# Interface mutations in a minibinder against glutathione peroxidase

Target, glutathione peroxidase: MTPFYQLTATRLRGQPLSMADYAGKVVLVVNTASHCGFTPQYAGLEALYKKYAAQGLVMLGFPCNQFGKQEPGGADEIEQTCHVNYGVSFPMFEKVDVNGPAAHPLFRYLKQALPGVLGGRIKWNFTKFLIGRDGTPLTRFAPFTTPEKMEASIVAALTR

Starting binder: RKISKENREKLEEFMKDLEESDNPALAEVKEVFKDPSADDLATSLFNMSPEEADALVANIVKDAEDPEIVLRMLQKFLKIYRKVKAQ

Structure prediction before any mutation:
């Protein structure tokens, strides 16, 4: 069992969830924000989710207020932006820290497994991590990488 | 909104100069800009406020091994950003 499947997270409305529930699935983990220049990426992420969910793509959104203070609100505001404004249907989680001593264990692990140049710090909203069907972290995508540009990597992971 | 040909060429030149650099201090900046096309990048820039653009740059520079080299490169990006927002 990879370390990814030993991790848990709490959904936006409080339900606990184990990453082991996604064993066999390709997982994309994204730190998000409601008031960001990248927030329109929700639409492209939803499109990828709908296109590939039947083939085993799972997409997990983690709201984060650490970059530009662009996620100050609570669960109701987060749901208004992602679900109501952008039609997001993939799971959204409780707001988390992704950097620093209070970083959520999932992001602490993914940063260690898929480090960037400077020790793995997440640099902005809408950083993405791709995890393969066996729970192996495969690649990290930068904030400017659009959902459309990730499609080939997602297909490769799905086609294992 | 569509990016003008002039501003697209400026973005492409910036991305090419960055890709061609062998300076290891720019590796993180290369990672940020390696995947999007100039048109995709422009879409993000149109949705970004000047304050957000400055904060993004500041956050990348903050932990850089050579902040002066990284800042110099990203100030070139910010000049292009301002032209894109002004078109």
């Amino acid at each position: 069992m990879t370390p990814f499947y030993q991790l848990t997270a709490t959904r936006l409305r409080g339900q606990p969830l184990s990453m082991a529930d996604y064993a066999g699935k390709v997982v994309l983990v994204v730190n998000t924000a409601s008031h960001c220049g990248f927030t329109p990426q929700y639409a492209g992420l939803e499109a990828l989710y709908k296109k590939y969910a039947a083939q085993g793509l799972v997409m997990l959104g983690f709201p984060c207020n650490q970059f530009g203070k662009q996620e100050p609100g609570g669960a109701d505001e987060i749901e208004q932006t992602c679900h109501v404004n952008y039609g997001v249907s993939f799971p959204m989680f409780e707001k988390v820290d992704v950097n620093g001593p209070a970083a959520h264990p999932l992001f602490r692990y993914l940063k260690q497994a898929l480090p960037g140049v400077l020790g793995g710090r997440i640099k902005w909203n809408f950083t993405k991590f791709l995890i393969g069907r066996d729970g192996t972290p495969l690649t990290r995508f930068a904030p400017f990488t659009t959902p459309e540009k990730m499609e080939a990597s997602i297909v490769a992971a799905l086609t294992r | 909104r569509k990016i003008s040909k002039e501003n697209r060429e400026k973005l492409e030149e910036f991305m090419k100069d960055l890709e061609e650099s062998d300076n290891p201090a720019l590796a993180e900046v290369k990672e940020v800009f390696k995947d999007p096309s100039a048109d995709d990048l422009a879409t993000s820039l149109f949705n970004m406020s000047p304050e957000e653009a400055d904060a993004l740059v500041a956050n990348i520079v903050k932990d850089a091994e050579d902040p002066e080299i990284v800042l110099r490169m990203l100030q070139k990006f910010l000049k292009i950003y301002r032209k894109v927002k002004a078109q």

All structures and binding outcomes described here were predicted by computation, and none was measured experimentally.

## 1. M48Y/N59S

By the model, M48Y/N59S was far less likely to bind than its parent, the starting binder. M48 had lain against target F38 and F144. Tyrosine kept F38, reached G37 and hydrogen-bonded to W124, but left F144, which binder F77 now touched. S59 retained asparagine's contacts with target K123 and W124. Flexible methionine may have suited the aromatic patch better, although neither mutation was tested alone.

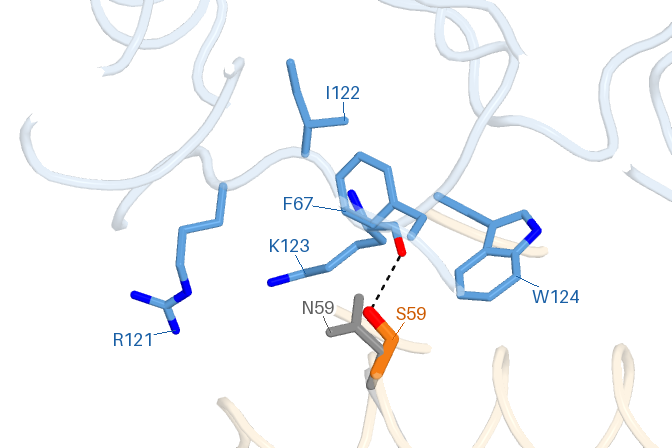
N59S, with the old side chain in gray, the new one in orange and target residues, including K123 and W124, in blue. Here and below, any dashes link polar atoms that lie close in one sampled model; the discussion ignores those that don't recur across predictions.

## 2. F33S/E52A

F33S/E52A made predicted binding much less likely, and the binder could not be placed reliably. Serine removed the ring that had met target F144. Alanine removed a glutamate that had touched target C36 and Q70 and hydrogen-bonded to W124 and the G37 backbone. Either loss could have been responsible.

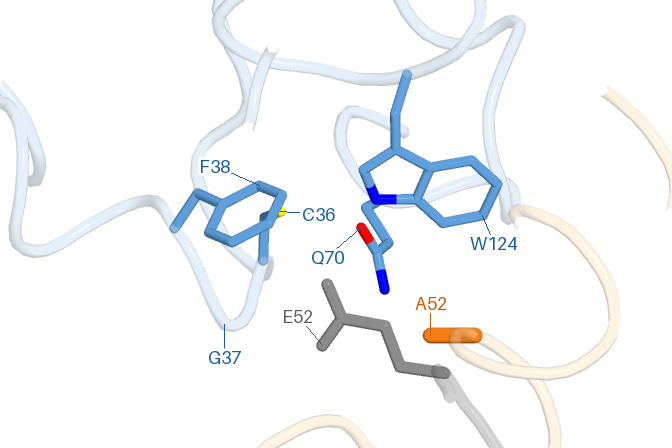
E52A beside target C36, G37, Q70 and W124.

## 3. N59D/D63Y

The model rated N59D/D63Y far less likely to bind and gave no dependable complex. In the parent, N59 had hydrogen-bonded to the backbone of target K123, and D63 had formed a salt bridge with target R121. Aspartate lacks asparagine's hydrogen-bond donor and tyrosine lacks a negative charge, so both links may have suffered.

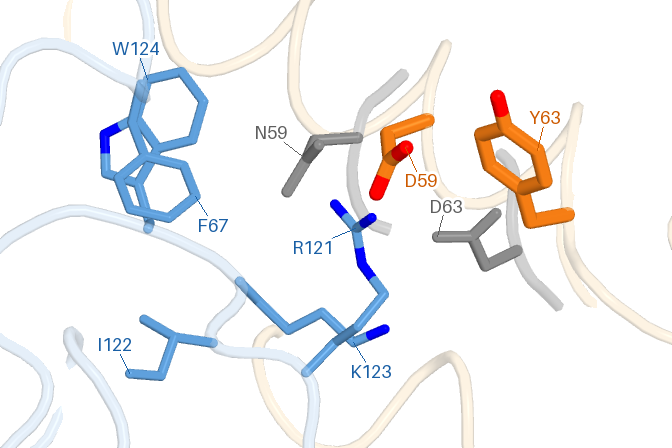
N59D/D63Y superimposed on the parent's pose, near target R121, K123 and W124.

## 4. E28I/L56I

With E28I/L56I, the computed likelihood of binding fell sharply. Binder E28 had formed a salt bridge with target K123, while L56 had rested against target W124 and F144. The mutations removed a charge and moved a side-chain branch nearer the backbone, but without a trustworthy pose the cause remained unresolved.

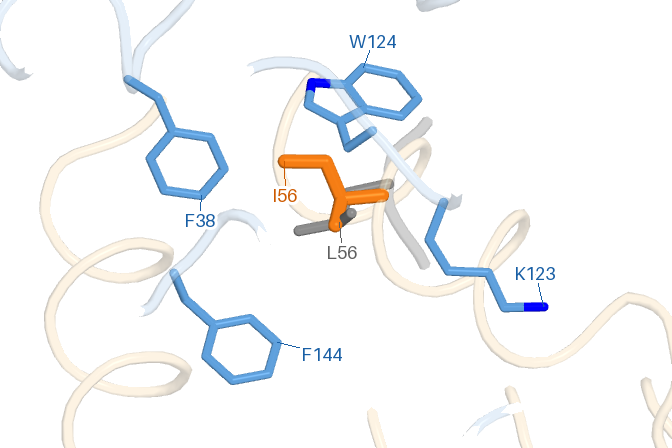
L56I among target F38, W124 and F144.

## 5. E28Q/D40I

E28Q/D40I was less likely to bind, according to the model. Binder residue 28 switched from target K123 to L118, and residue 40 kept target T146 but lost K149. Two salt bridges to lysines disappeared, which a new hydrogen bond from the binder's K34 backbone to target T145 apparently did not offset.

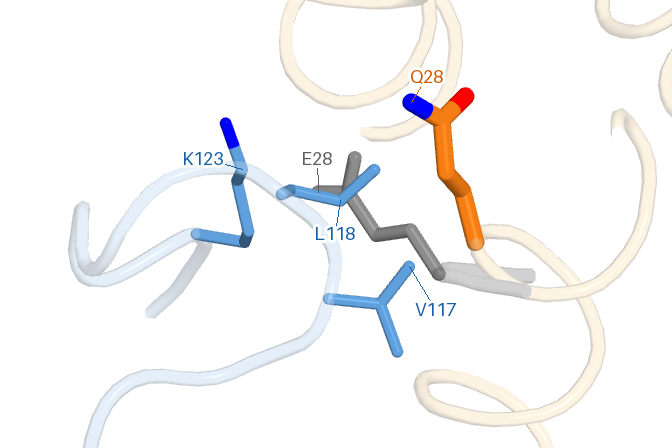
E28Q near target V117, L118 and K123.

## 6. D35Y/E52F

Binding was predicted to be far less likely for D35Y/E52F, whose placement was uncertain. Binder D35 had hydrogen-bonded to target T145, and E52 to target G37 and W124. Bulky rings were probably poor substitutes for carboxylates at one or both sites. The starting binder remained the parent.

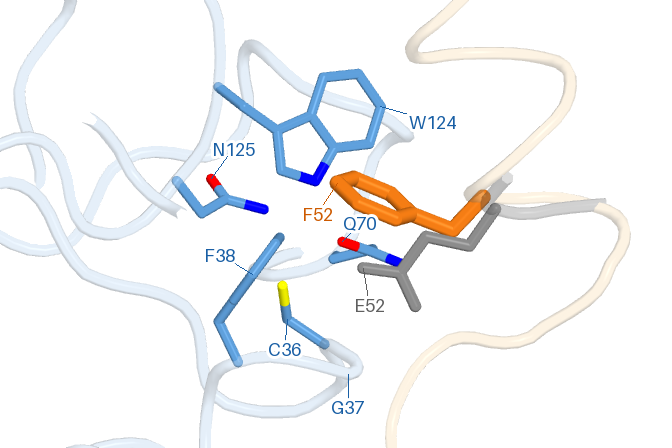
E52F overlaid on the parent's pose, with target C36, G37, Q70 and W124.

## 7. L56I/K62R

L56I/K62R was far more likely to bind, by the model, and became the parent. Binder residue 56 kept target W124 and exchanged F144 for F38, while binder F77 came against F144. K62 had only grazed target R121, and R62 put a like charge close to it, which would normally be unfavorable. Binder D63 gained a salt bridge with target K123, although binder E28 and N59 lost their packing against K123 and W124, respectively.

Better coverage of the aromatic patch and the added salt bridge may explain the gain. Since L56I had also appeared in variant 4, its effect probably depended on the accompanying mutation, or that mutation dominated.

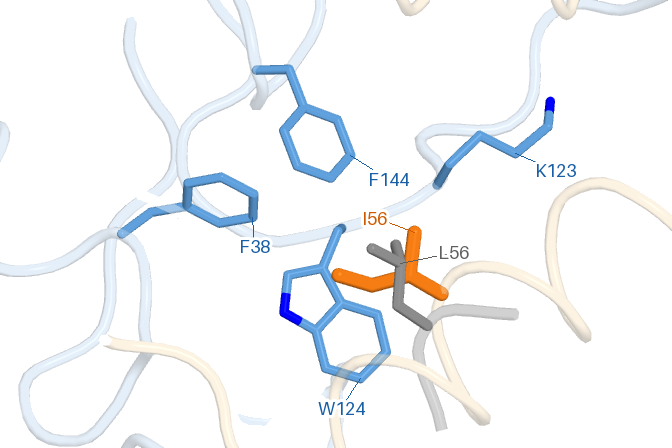
L56I with target F38, K123, W124 and F144.

## 8. S37T/N59Q

S37T/N59Q left the predicted likelihood of binding about the same and was not retained. Binder residue 37 stayed at the fringe of target K149. Q59 leaned on target K123 in place of N59's backbone hydrogen bond, suggesting that this bond was dispensable here.

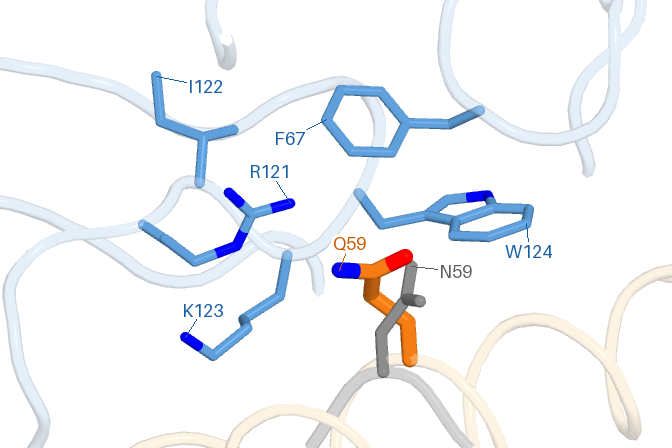
N59Q beside target R121, K123 and W124.

## 9. A27I/L45H

The model judged A27I/L45H less likely to bind. Despite its size, I27 only brushed target V117, against which A27 had packed. L45 had been marginally in touch with target F144, whereas H45 met T146. Binder F46 engaged target F38, F144 and T146 as binder S44 lost both phenylalanines, suggesting a less favorable seating of the third helix.

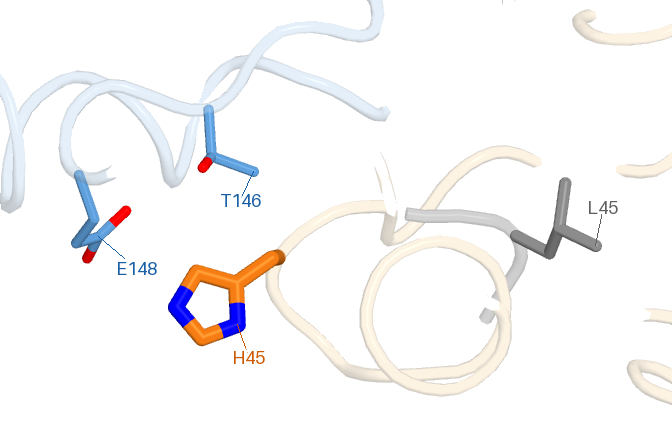
L45H near target T146 and E148, with the parent superimposed on the new pose.

## 10. D35N/N47G

D35N/N47G greatly lowered the modelled likelihood of binding. N35 still touched target T145 but no longer hydrogen-bonded to it, and G47 kept little of asparagine's contact with target G37. Glycine may also have destabilized the binder's third helix, although the two mutations' effects could not be separated.

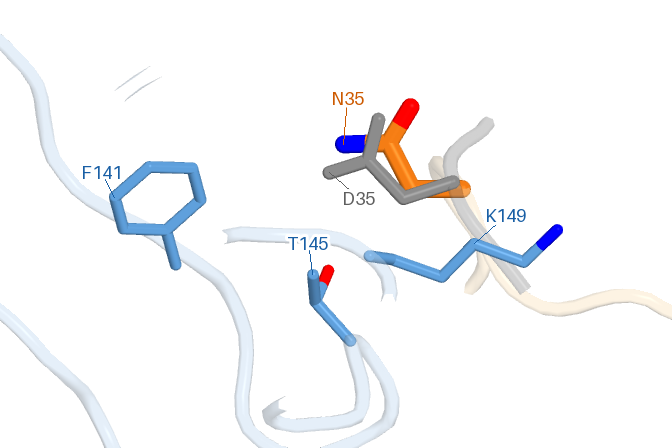
D35N with target F141, T145 and K149.

## 11. V32Q/D40E

V32Q/D40E was predicted to be more likely to bind and was carried forward as the parent. E40 preserved the salt bridge to target K149 and the contact with T146, adding packing against the former and a hydrogen bond to the latter. Its longer reach may have outweighed the nearby like charge of target E148.

Q32 gave up valine's packing on target F144 and only skimmed the surface. The salt bridge from binder E28 to target K123 and the contact from binder S44 to target F144 were also lost. The contacts thus pointed to D40E, but no variant isolated it.

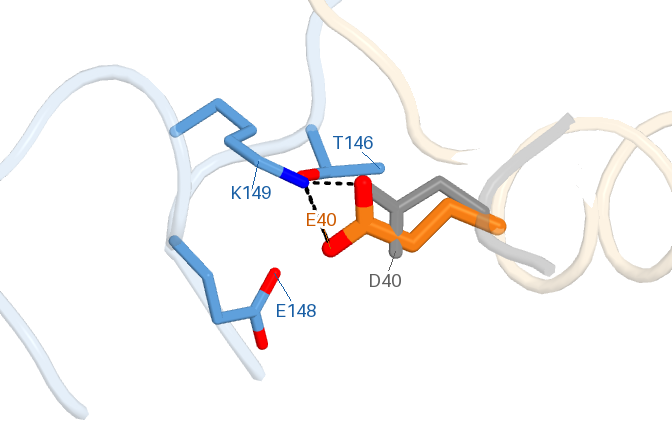
D40E beside target T146, E148 and K149.

## 12. D63Q/F77V

For D63Q/F77V, the computed chance of binding declined. Q63 still lay against target R121 and K123, but a hydrogen bond to K123 replaced the salt bridges to both. The smaller V77 no longer reached target F144. New contacts from binder S44 to target F144 and from binder E52 to target Q70 apparently did not compensate.

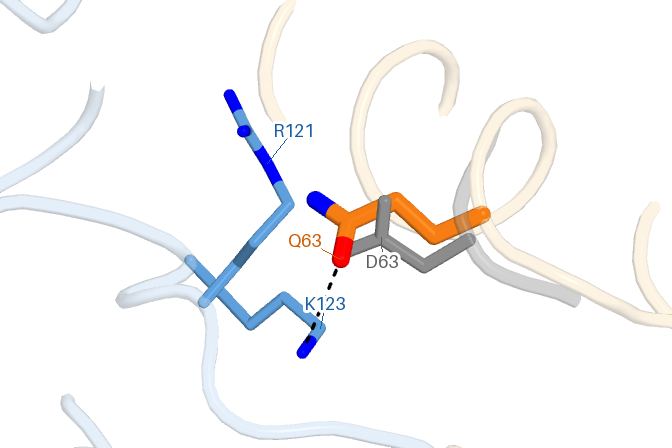
D63Q with target R121 and K123.

## 13. Q32V/S49P

Q32V/S49P was much less likely to bind in the model. The restored valine met target L118 rather than its original partner, F144. Binder A27 and F33 lost target V117 and F144, respectively, and D35 lost its hydrogen bond to target T145, although binder E52 and N59 gained hydrogen bonds. Neither S49 nor P49 contacted the target consistently, so any effect of proline was probably indirect, through the shape of the loop.

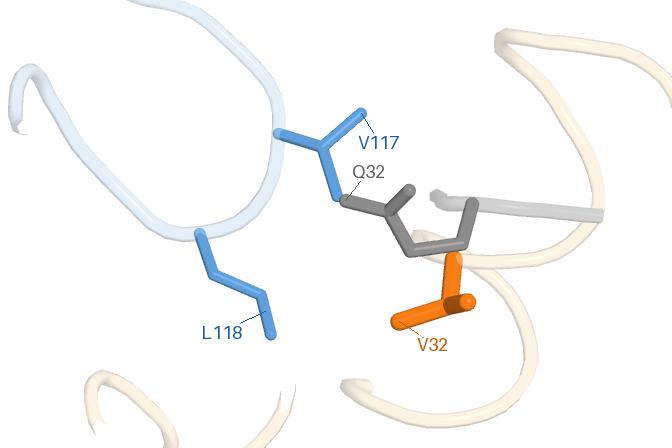
Q32V near target V117 and L118, with the parent overlaid on the new pose.

## 14. E28I/M73E

By the model, E28I/M73E was about as likely to bind as the parent, which was kept. I28 touched target L118 and K123 as glutamate had, and binder residue 73 made no lasting contact in either form. Binder E31 gained contact with target G116 and a hydrogen bond to the V117 backbone. Unlike in variant 4, E28 had no salt bridge to lose, which may explain the tolerance.

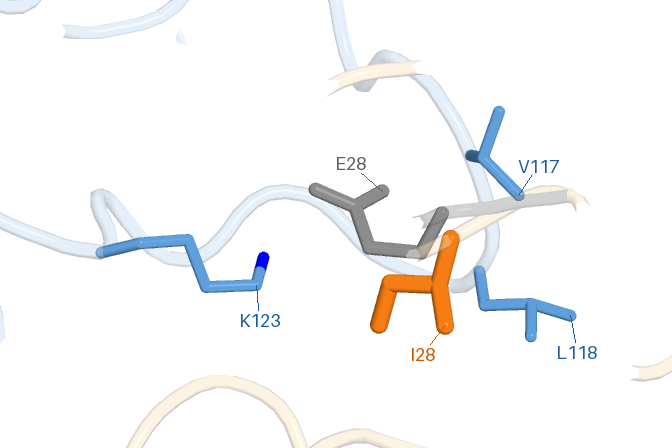
E28I beside target V117, L118 and K123.

## 15. S44W/E52Y

S44W/E52Y made binding far less likely in the prediction, and no reliable complex emerged. Tryptophan replaced a small residue lying against target F38, while tyrosine replaced the carboxylate bonded to target G37 and W124. Crowding and lost hydrogen bonds were both plausible causes.

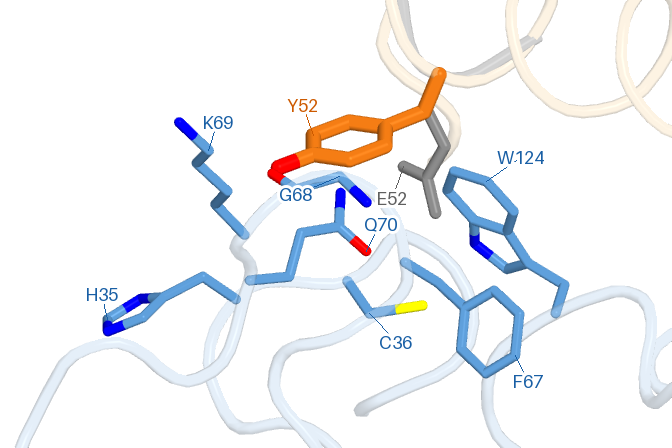
E52Y placed on the parent's pose, near target C36, Q70 and W124.

## Final design and target preferences

The best design was variant 11, which carried V32Q/D40E/L56I/K62R. It had a confidently predicted interface and, by the model, was far more likely to bind than the starting binder.

Final binder: RKISKENREKLEEFMKDLEESDNPALAEVKEQFKDPSADELATSLFNMSPEEADAIVANIVRDAEDPEIVLRMLQKFLKIYRKVKAQ

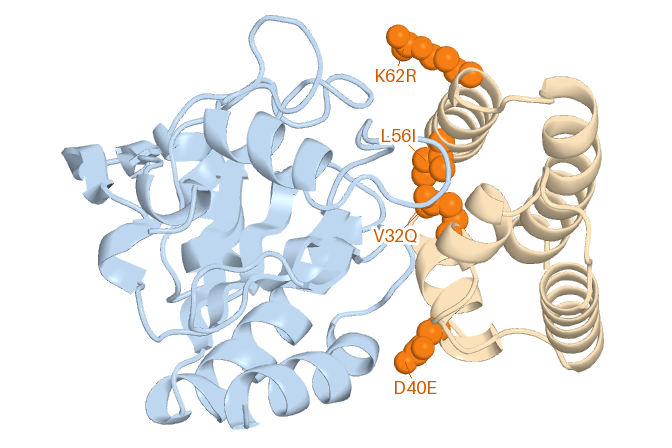
The final complex, with the target in pale blue, the binder in pale orange and side chains that differ from the start as orange spheres.

The predictions favored hydrophobic coverage of target F38, W124 and F144, supplied by binder F33, P36, L41, M48, A55, I56 and F77. Around that patch, they favored acidic binder side chains: D35 for target T145, the longer E40 for T146 and K149, E52 for G37 and W124, and D63 for R121 and K123. Binder positions 28, 37, 59 and 73 tolerated some change in the improved parents.

The predictions disfavored variants that neutralized those four acids, put bulkier residues at binder positions 27, 44 or 48, or introduced histidine at 45, glycine at 47, proline at 49 or a small side chain at 33 or 77. Because all mutations came in pairs, these preferences remain inferences. The most repeated warning was against replacing E52, since every variant that did so was predicted to be far less likely to bind.